Substitutions in a minibinder directed at insect dihydrofolate reductase

The target was dihydrofolate reductase from Neoptera, with the sequence MVLKFNVIAAVCEGGGIGANGTLPWKLKNEMAYFTKMTSKLPPGTEGKRNVVIMGRKTWDSIPLKYRPLQNRINVVISSTMESNDNSKDVMVFRSLSSALSALEMPPYSDFCADVWLIGGAALYTESLELPSCHRLYITKILKKFDCDTFFPPIPNRFTTIKVEDVPEEKQTENGIDYEYKVYEAASSP

The starting design was a 66-residue minibinder with the sequence SVLEEIEDVFYHLSLPEAAKNFKRDSKGMSDSEKIVFFREALERLKASGELNLSQEKIDEYVDSLL

Predicted starting complex, target first:
């Protein structure tokens, strides 16, 4: 059986997700939402932790005091980063495919719950091509920012769904409007 | 500011109500008083089970404000 995973991103008008290694917006409630969604354990997974998968640039962009992201197993995709194993909250794999393959097998499957891919652009692009990509949790920021990094076009096999615990109403913070959207892959196993 | 940094920690931990309560309850405190109050808030949330965070990490968050 192939491990299914979710993608989460905040995307402004025009598809932008970043500028110069940072976010061009500051949205505290969106950050709280990110933490909530990536930390929330599915029923029947008590004692496990969710996994967040990210590229090296995304890892480097997390302020040191918030790194590793708390209460989640942090997986970094890098061919050059040294592995930091043994009672660590951080694992390093050379590729997305090798990380996903490892996570679906013991010992990782014994303590890992849901898997969330959190960026950057290269991993978003690769992940959306995988049949195991289950849901896209997209915060649609209803303002354009000057970005140098972009989220890929969402393939047609993903359709909007409604999810309990995801607010449907428009959000506003710091004069910026945004909406939470969830897409799910149409194919059923 | 110290208040803004404290609020950022609460939001990062997905505790927006704790952030709002902290801002309300810390009005008039000096920065050093806010830092002590912040430690106490985190420790209370840990003890109640609302926050799954080690004491070492609490110490790190508090130290980052000094």
């Amino acid at each position: 059986m192939v491990l299914k995973f979710n993608v989460i991103a905040a995307v402004c008008e025009g598809g932008g997700i970043g500028a110069n290694g940072t976010l061009p917006w500051k949205l505290k409630n969106e950050m709280a939402y990110f933490t909530k969604m990536t930390s929330k354990l599915p029923p029947g997974t008590e004692g496990k932790r969710n996994v967040v998968i990210m590229g090296r640039k995304t890892w480097d962009s997390i302020p040191l005091k918030y790194r590793p992201l708390q209460n989640r197993i942090n997986v970094v995709i890098s061919s050059t980063m040294e592995s930091n194993d043994n009672s660590k909250d951080v694992m390093v794999f050379r590729s997305l495919s090798s990380a996903l393959s490892a996570l679906e097998m013991p010992p990782y499957s014994d303590f890992c719950a849901d898997v969330w891919l959190i960026g950057g652009a290269a991993l978003y692009t690769e992940s959306l091509e995988l049949p195991s990509c289950h849901r896209l949790y997209i915060t649609k920021i209803l303002k354009k920012f000057d970005c140098d990094t972009f989220f890929p076009p969402i393939p047609n096999r993903f359709t909007t769904i409604k999810v309990e615990d995801v607010p449907e109403e428009k959000q506003t913070e710091n004069g910026i409007d945004y909406e939470y959207k969830v897409y799910e892959a149409a194919s059923s196993p | 500011s110290v208040l803004e940094e404290i609020e950022d920690v609460f939001y990062h931990l997905s505790l927006p109500e704790a952030a709002k309560n902290f801002k309300r309850d810390s009005k008039g405190m000096s920065d050093s008083e806010k830092i002590v109050f912040f430690r106490e808030a985190l420790e209370r949330l840990k003890a109640s089970g609302e926050l799954n965070l080690s004491q070492e990490k609490i110490d790190e968050y508090v130290d980052s404000l000094l």

The site comprised the target's helical residues Lys28, Asn29, Met31, Ala32, Thr35 and Lys36 and its loop residues Lys65, Tyr66, Gln70 and Asn71. The binder presented its first helix and the following loop to the helical part and Tyr66, while a later loop and its fourth helix met the target's loop residues. Every structure and binding effect described here was a computational prediction, not a measurement. Each variant was made from the best design so far, called the parent, and compared with it. All substitutions were in the binder.

What Ser14Gly did was boost predicted binding. Ser14, in the loop after the first helix, had donated a hydrogen bond to the backbone of target Ala32 and rested against Ala32, Thr35 and Lys36. Glycine only grazed these residues, and a salt bridge from binder Asp8 to target Lys26 also disappeared. These losses did not explain the gain, although glycine's backbone freedom may have eased the turn. This variant became the parent.

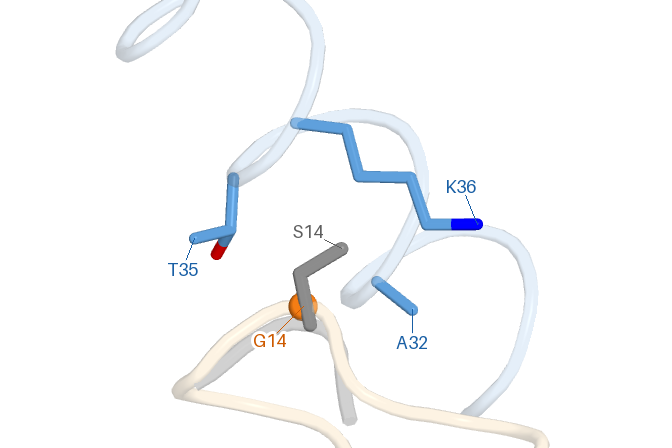
Ser14Gly beside target Ala32, Thr35 and Lys36, with the old side chain in gray, the new one in orange and target residues in blue. Here and below, any dashes link polar atoms that lie close in one sampled model; only those that persist from model to model count as bonds in the text.

With Tyr11Trp in place, predicted binding fell sharply. Tyr11, on the first helix, had lain against target Lys28 and Asn29, whereas the tryptophan variant could not be placed reliably on the target. A flat ring suits the aliphatic stem of a lysine, but the larger indole may have fitted this spot poorly.

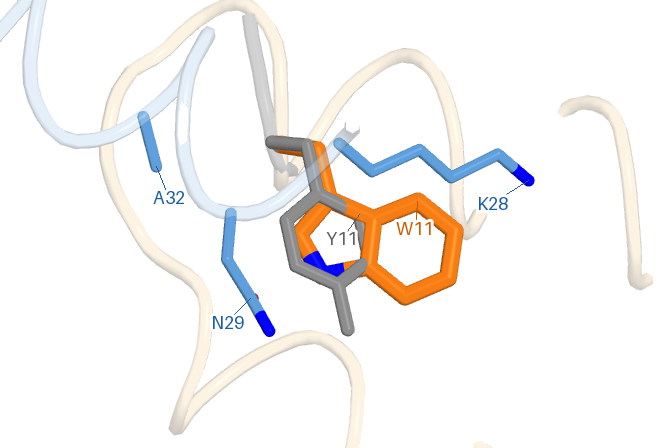
Tyr11Trp with target Lys28, Asn29 and Ala32.

In predicted binding, the variant combining His12Phe and Ser64Asp was impaired. On the first helix, phenylalanine kept the histidine's contacts with target Met31 and Tyr66 and its backbone hydrogen bond to Thr35, and also reached Leu69. On the fourth helix, aspartate turned the serine's hydrogen bond with target Lys65 into a salt bridge. Binder Asp8 regained target Lys26, but binder Val9 lost both its packing and its backbone hydrogen bond with target Tyr66. That loss may have outweighed the additions, though neither substitution could be blamed individually.

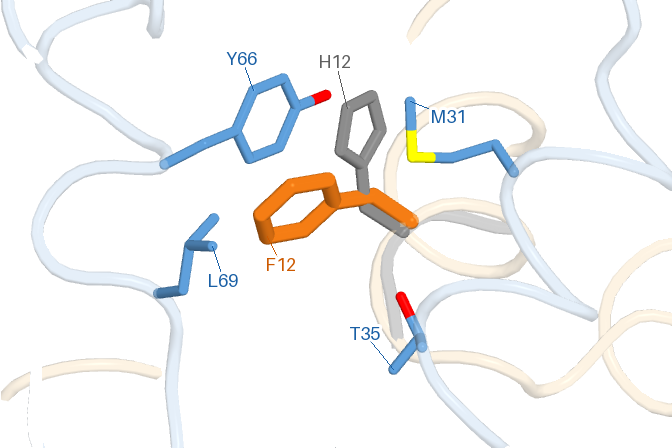
His12Phe with target Met31, Thr35, Tyr66 and Leu69.

The Glu7Arg variant was predicted to underperform the parent by a wide margin. Glu7, on the first helix, had formed a salt bridge with target Lys28 in the starting design but only brushed it in the parent. With arginine, no dependable binding mode emerged. A positive charge was plausibly unwelcome so near the lysine.

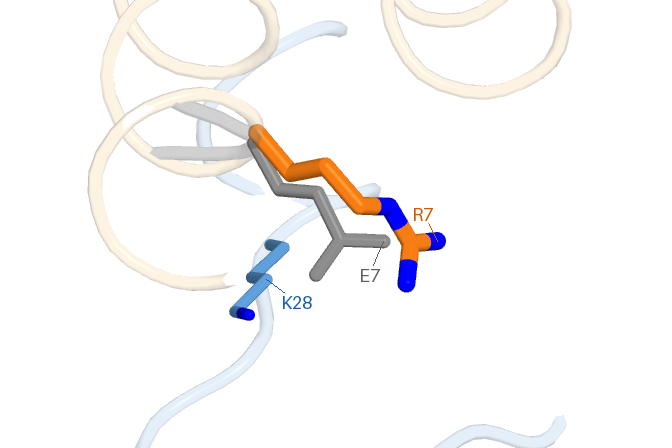
Glu7Arg with target Lys28.

Lys57Glu left the design a much weaker binder in the predictions. Lys57, on the fourth helix, had leaned on target Gln70, which the shorter glutamate hardly reached. Binder Leu13 picked up Gln70 and the Asp8 bridge to target Lys26 returned, but binder Val9 lost its hydrogen bond to Tyr66 and binder His12 left Met31. The charge reversal seemed to have unsettled the interface well beyond its own position.

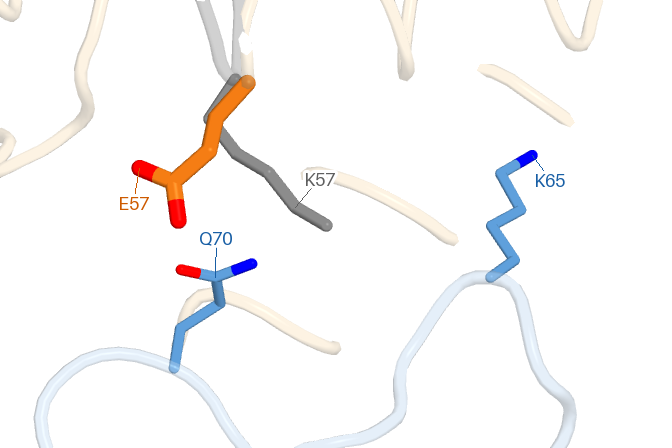
Lys57Glu with target Lys65 and Gln70.

What Glu5Lys and Asn52Thr did together was greatly reduce predicted binding. Glu5, on the first helix, had skimmed target Lys65 and Tyr66; lysine made no lasting contact and may have been repelled by Lys65. At loop position 52, threonine kept the backbone hydrogen bond to target Asn71 and added another hydrogen bond, but gave up the asparagine's packing there. Binder Leu13 gained Gln70 while binder Leu53 lost it, and the bond from Val9 to target Tyr66 broke. The two substitutions' effects could not be separated.

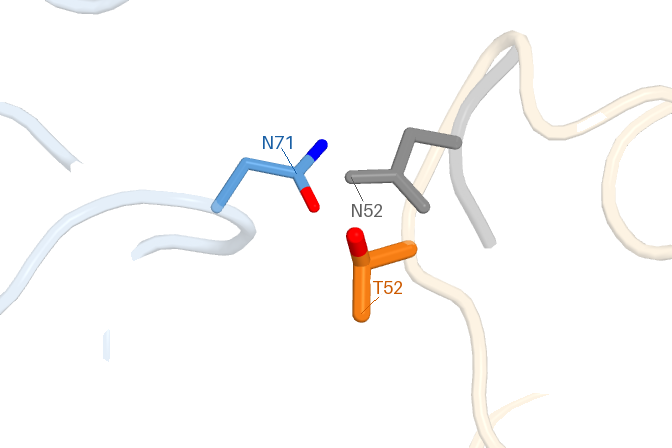
Asn52Thr with target Asn71.

With Leu53Val and Lys57Asp in place, computed binding fell. Leu53, in the loop before the fourth helix, had packed against target Gln70, whereas the shorter valine only grazed Gln70 and Asn71. Aspartate stayed against Gln70 and hydrogen-bonded to it, and binder Leu13 reached it too. Yet binder Val9 again lost its bond to target Tyr66. Both variants with an acid at position 57 had thus fared poorly, although here the valine might have shared responsibility.

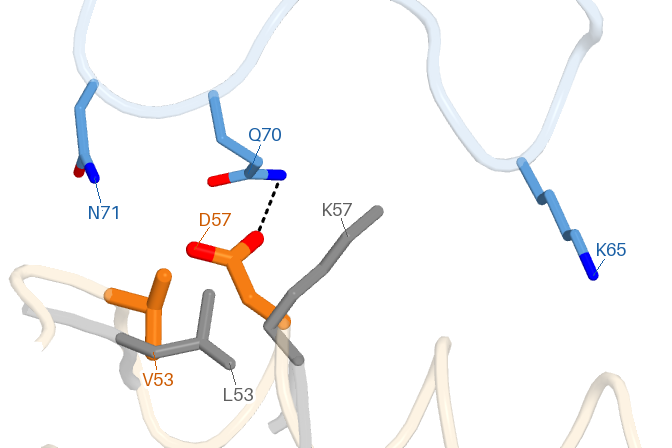
Lys57Asp and Leu53Val with target Lys65, Gln70 and Asn71.

As for modelled binding, the Val9Ile variant was impaired. Isoleucine still packed on target Tyr66 from the first helix, but the valine's backbone hydrogen bond to that residue was gone. One extra carbon may have been enough to shift the tyrosine out of bonding position.

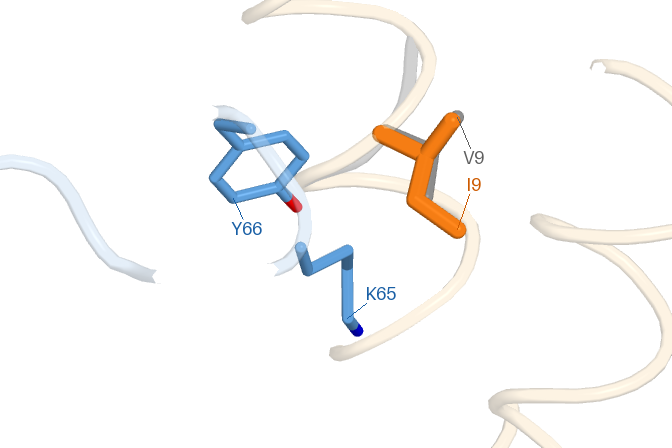
Val9Ile with target Lys65 and Tyr66.

Set against the parent, Tyr11His was predicted to underperform badly. Histidine preserved the tyrosine's packing on target Lys28 and Asn29 and even added a hydrogen bond to Asn29, so the contacts offered no explanation. The smaller, more polar ring may have covered this surface less well.

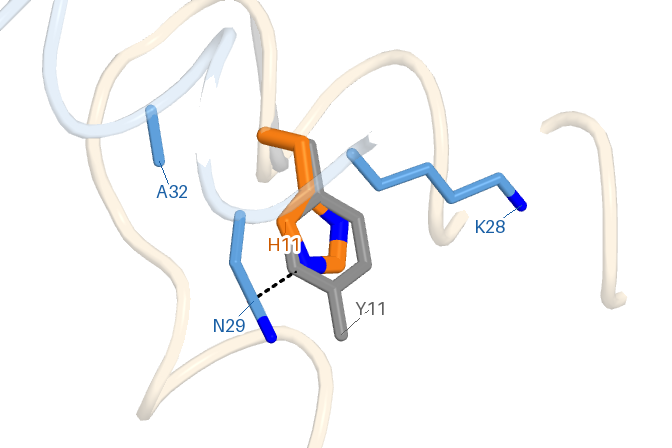
Tyr11His with target Lys28, Asn29 and Ala32.

Tyr11Gln left the design a far weaker predicted binder. With a flexible amide replacing the ring that had rested on target Lys28 and Asn29, the position of the binder became uncertain. Taken with the tryptophan and histidine results, this suggested a need for tyrosine's particular size and shape, since neither aromaticity nor hydrogen bonding sufficed.

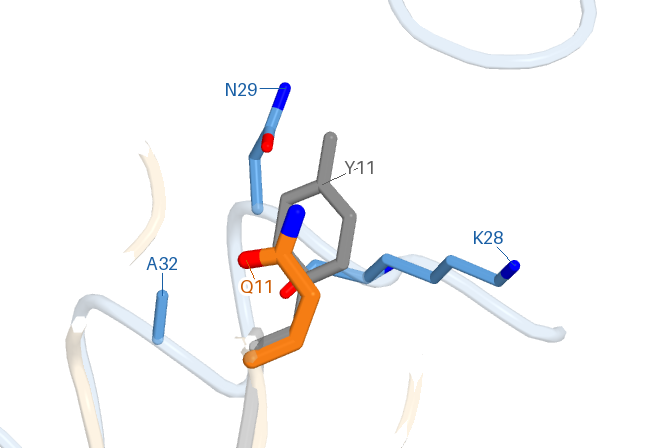
Tyr11Gln with target Lys28, Asn29 and Ala32.

The joint effect of Leu42Met and Leu66Gln was to boost predicted binding. Neither position 42, on the third helix, nor position 66, at the binder's C-terminus, touched the target consistently before or after, so contacts did not account for the gain. Methionine might have settled the fold, or glutamine might have suited the chain end, but neither was tested alone. Both joined Gly14 in the new parent.

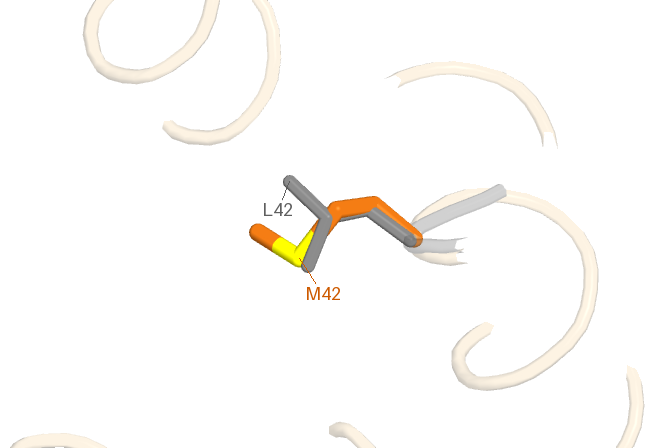
Leu42Met, with no target residue close enough to be drawn.

With Asp63Asn in place, predicted binding stayed about level. Neither the acid nor the amide at this fourth-helix position made steady contact with the target, so the charge appeared to matter little. The substitution was not carried forward.

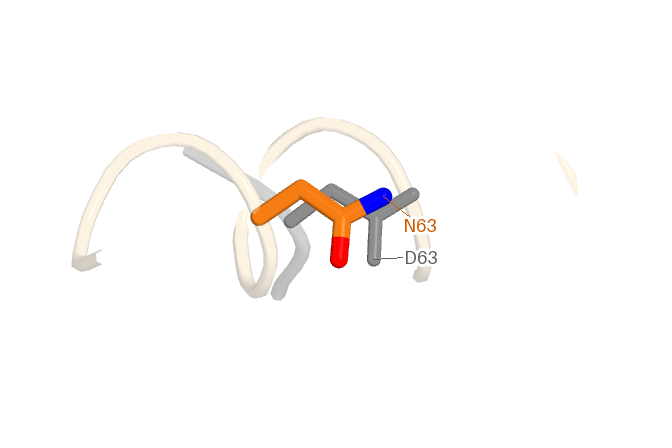
Asp63Asn, with no target residue close enough to be drawn.

In computed binding, the variant pairing Lys20Glu with Asp63Asn was essentially unchanged. Position 20, on the second helix, stayed clear of the target with either side chain, as did position 63. Because Asp63Asn alone had been neutral, the charge reversal was probably tolerated too. The parent was retained.

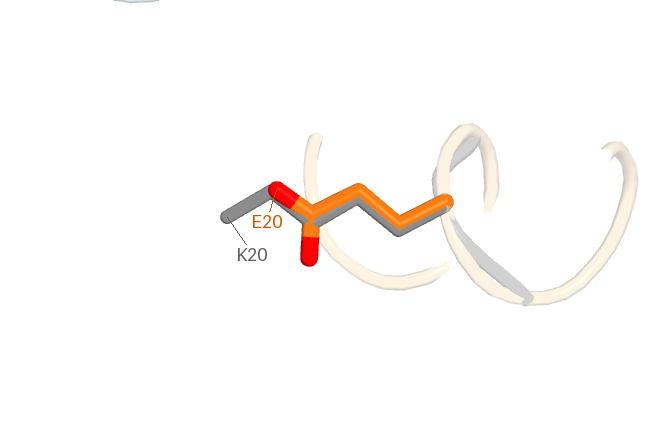
Lys20Glu, with no target residue close enough to be drawn.

The variant carrying Leu13Arg and Tyr61Met was predicted to fall far short of the parent. Leu13, on the first helix, had by now settled against target Gln70, and Tyr61, on the fourth, lay against target Lys65 and Tyr66. After the substitutions, no trustworthy complex was obtained. Either a charge in place of a nonpolar contact or the loss of the broad ring could have been responsible.

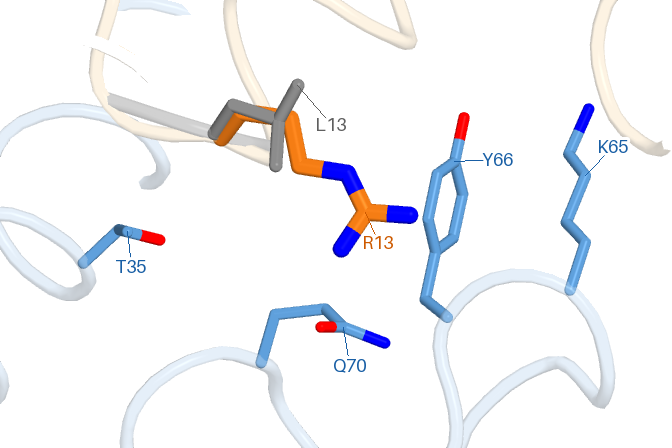
Leu13Arg with target Thr35, Lys65, Tyr66 and Gln70.

Leu65Gly left the design about an equally good binder in the predictions. Neither residue engaged the target from the end of the fourth helix. Glycine tends to destabilize helices, but probably cost little so near the terminus. The parent again stood.

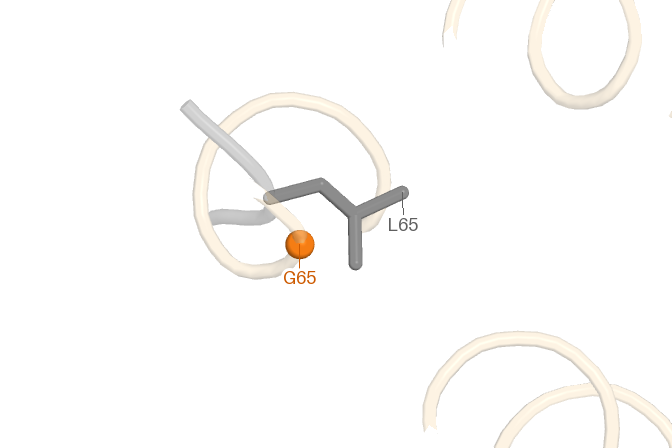
Leu65Gly, with no target residue close enough to be drawn.

What Pro16Phe did was reduce predicted binding severely. On the second helix, phenylalanine packed against target Ala32 and Lys36, as proline had. Elsewhere, binder Asp8 gave up its hydrogen bond and packing with target Tyr66 and formed a salt bridge with Lys28, binder Tyr11 gained Ala32, and binder Val9 lost its bond to Tyr66. Replacing the compact, rigid proline with a bulky ring may have displaced the first helix.

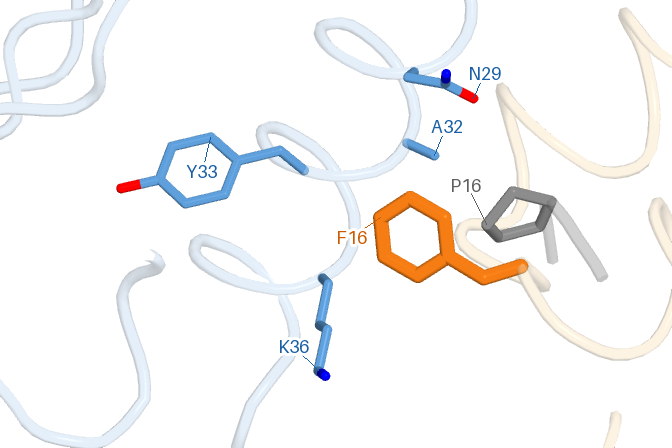
Pro16Phe with target Asn29, Ala32, Tyr33 and Lys36.

The best design overall carried Ser14Gly, Leu42Met and Leu66Gln. It was predicted to bind better than the starting design, through a confidently modelled interface, and had the sequence SVLEEIEDVFYHLGLPEAAKNFKRDSKGMSDSEKIVFFREAMERLKASGELNLSQEKIDEYVDSLQ

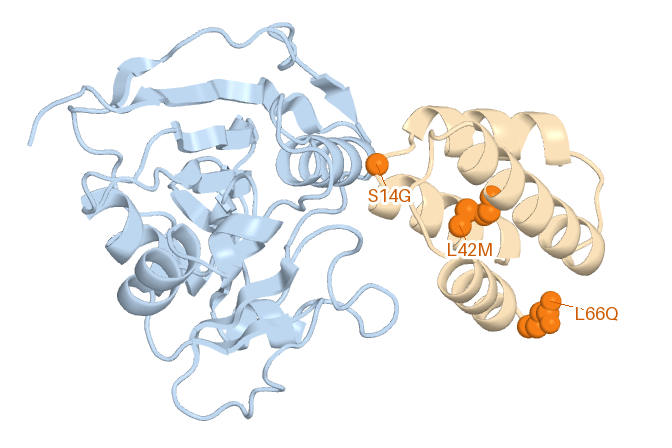
The final complex, with the target in pale blue, the binder in pale orange and the side chains that differ from the start as orange spheres.

The predictions favored a binder that closely surrounded target Tyr66, using Asp8, Val9, His12 and Tyr61. Every variant seen to lose the Val9 backbone hydrogen bond fared worse, whatever salt bridges or packing it gained. Along the target's helical face, they favored tyrosine at binder position 11 against Lys28 and Asn29, a compact proline at 16 against Ala32 and Lys36, and glycine over serine at 14. Binder Leu13, Leu53 and Lys57 offered aliphatic surface to target Gln70, and binder Asn52 held target Asn71, although the preferences at positions 12, 13, 52, 53 and 61 rested only on paired substitutions.

The predictions disfavored added bulk at binder positions 9, 11 and 16, smaller polar residues at 11, a positive charge at 7 and, probably, an acid at 57. Away from the interface, they tolerated the changes tried at 20, 63 and 65 and favored Met42 and Gln66 as a pair.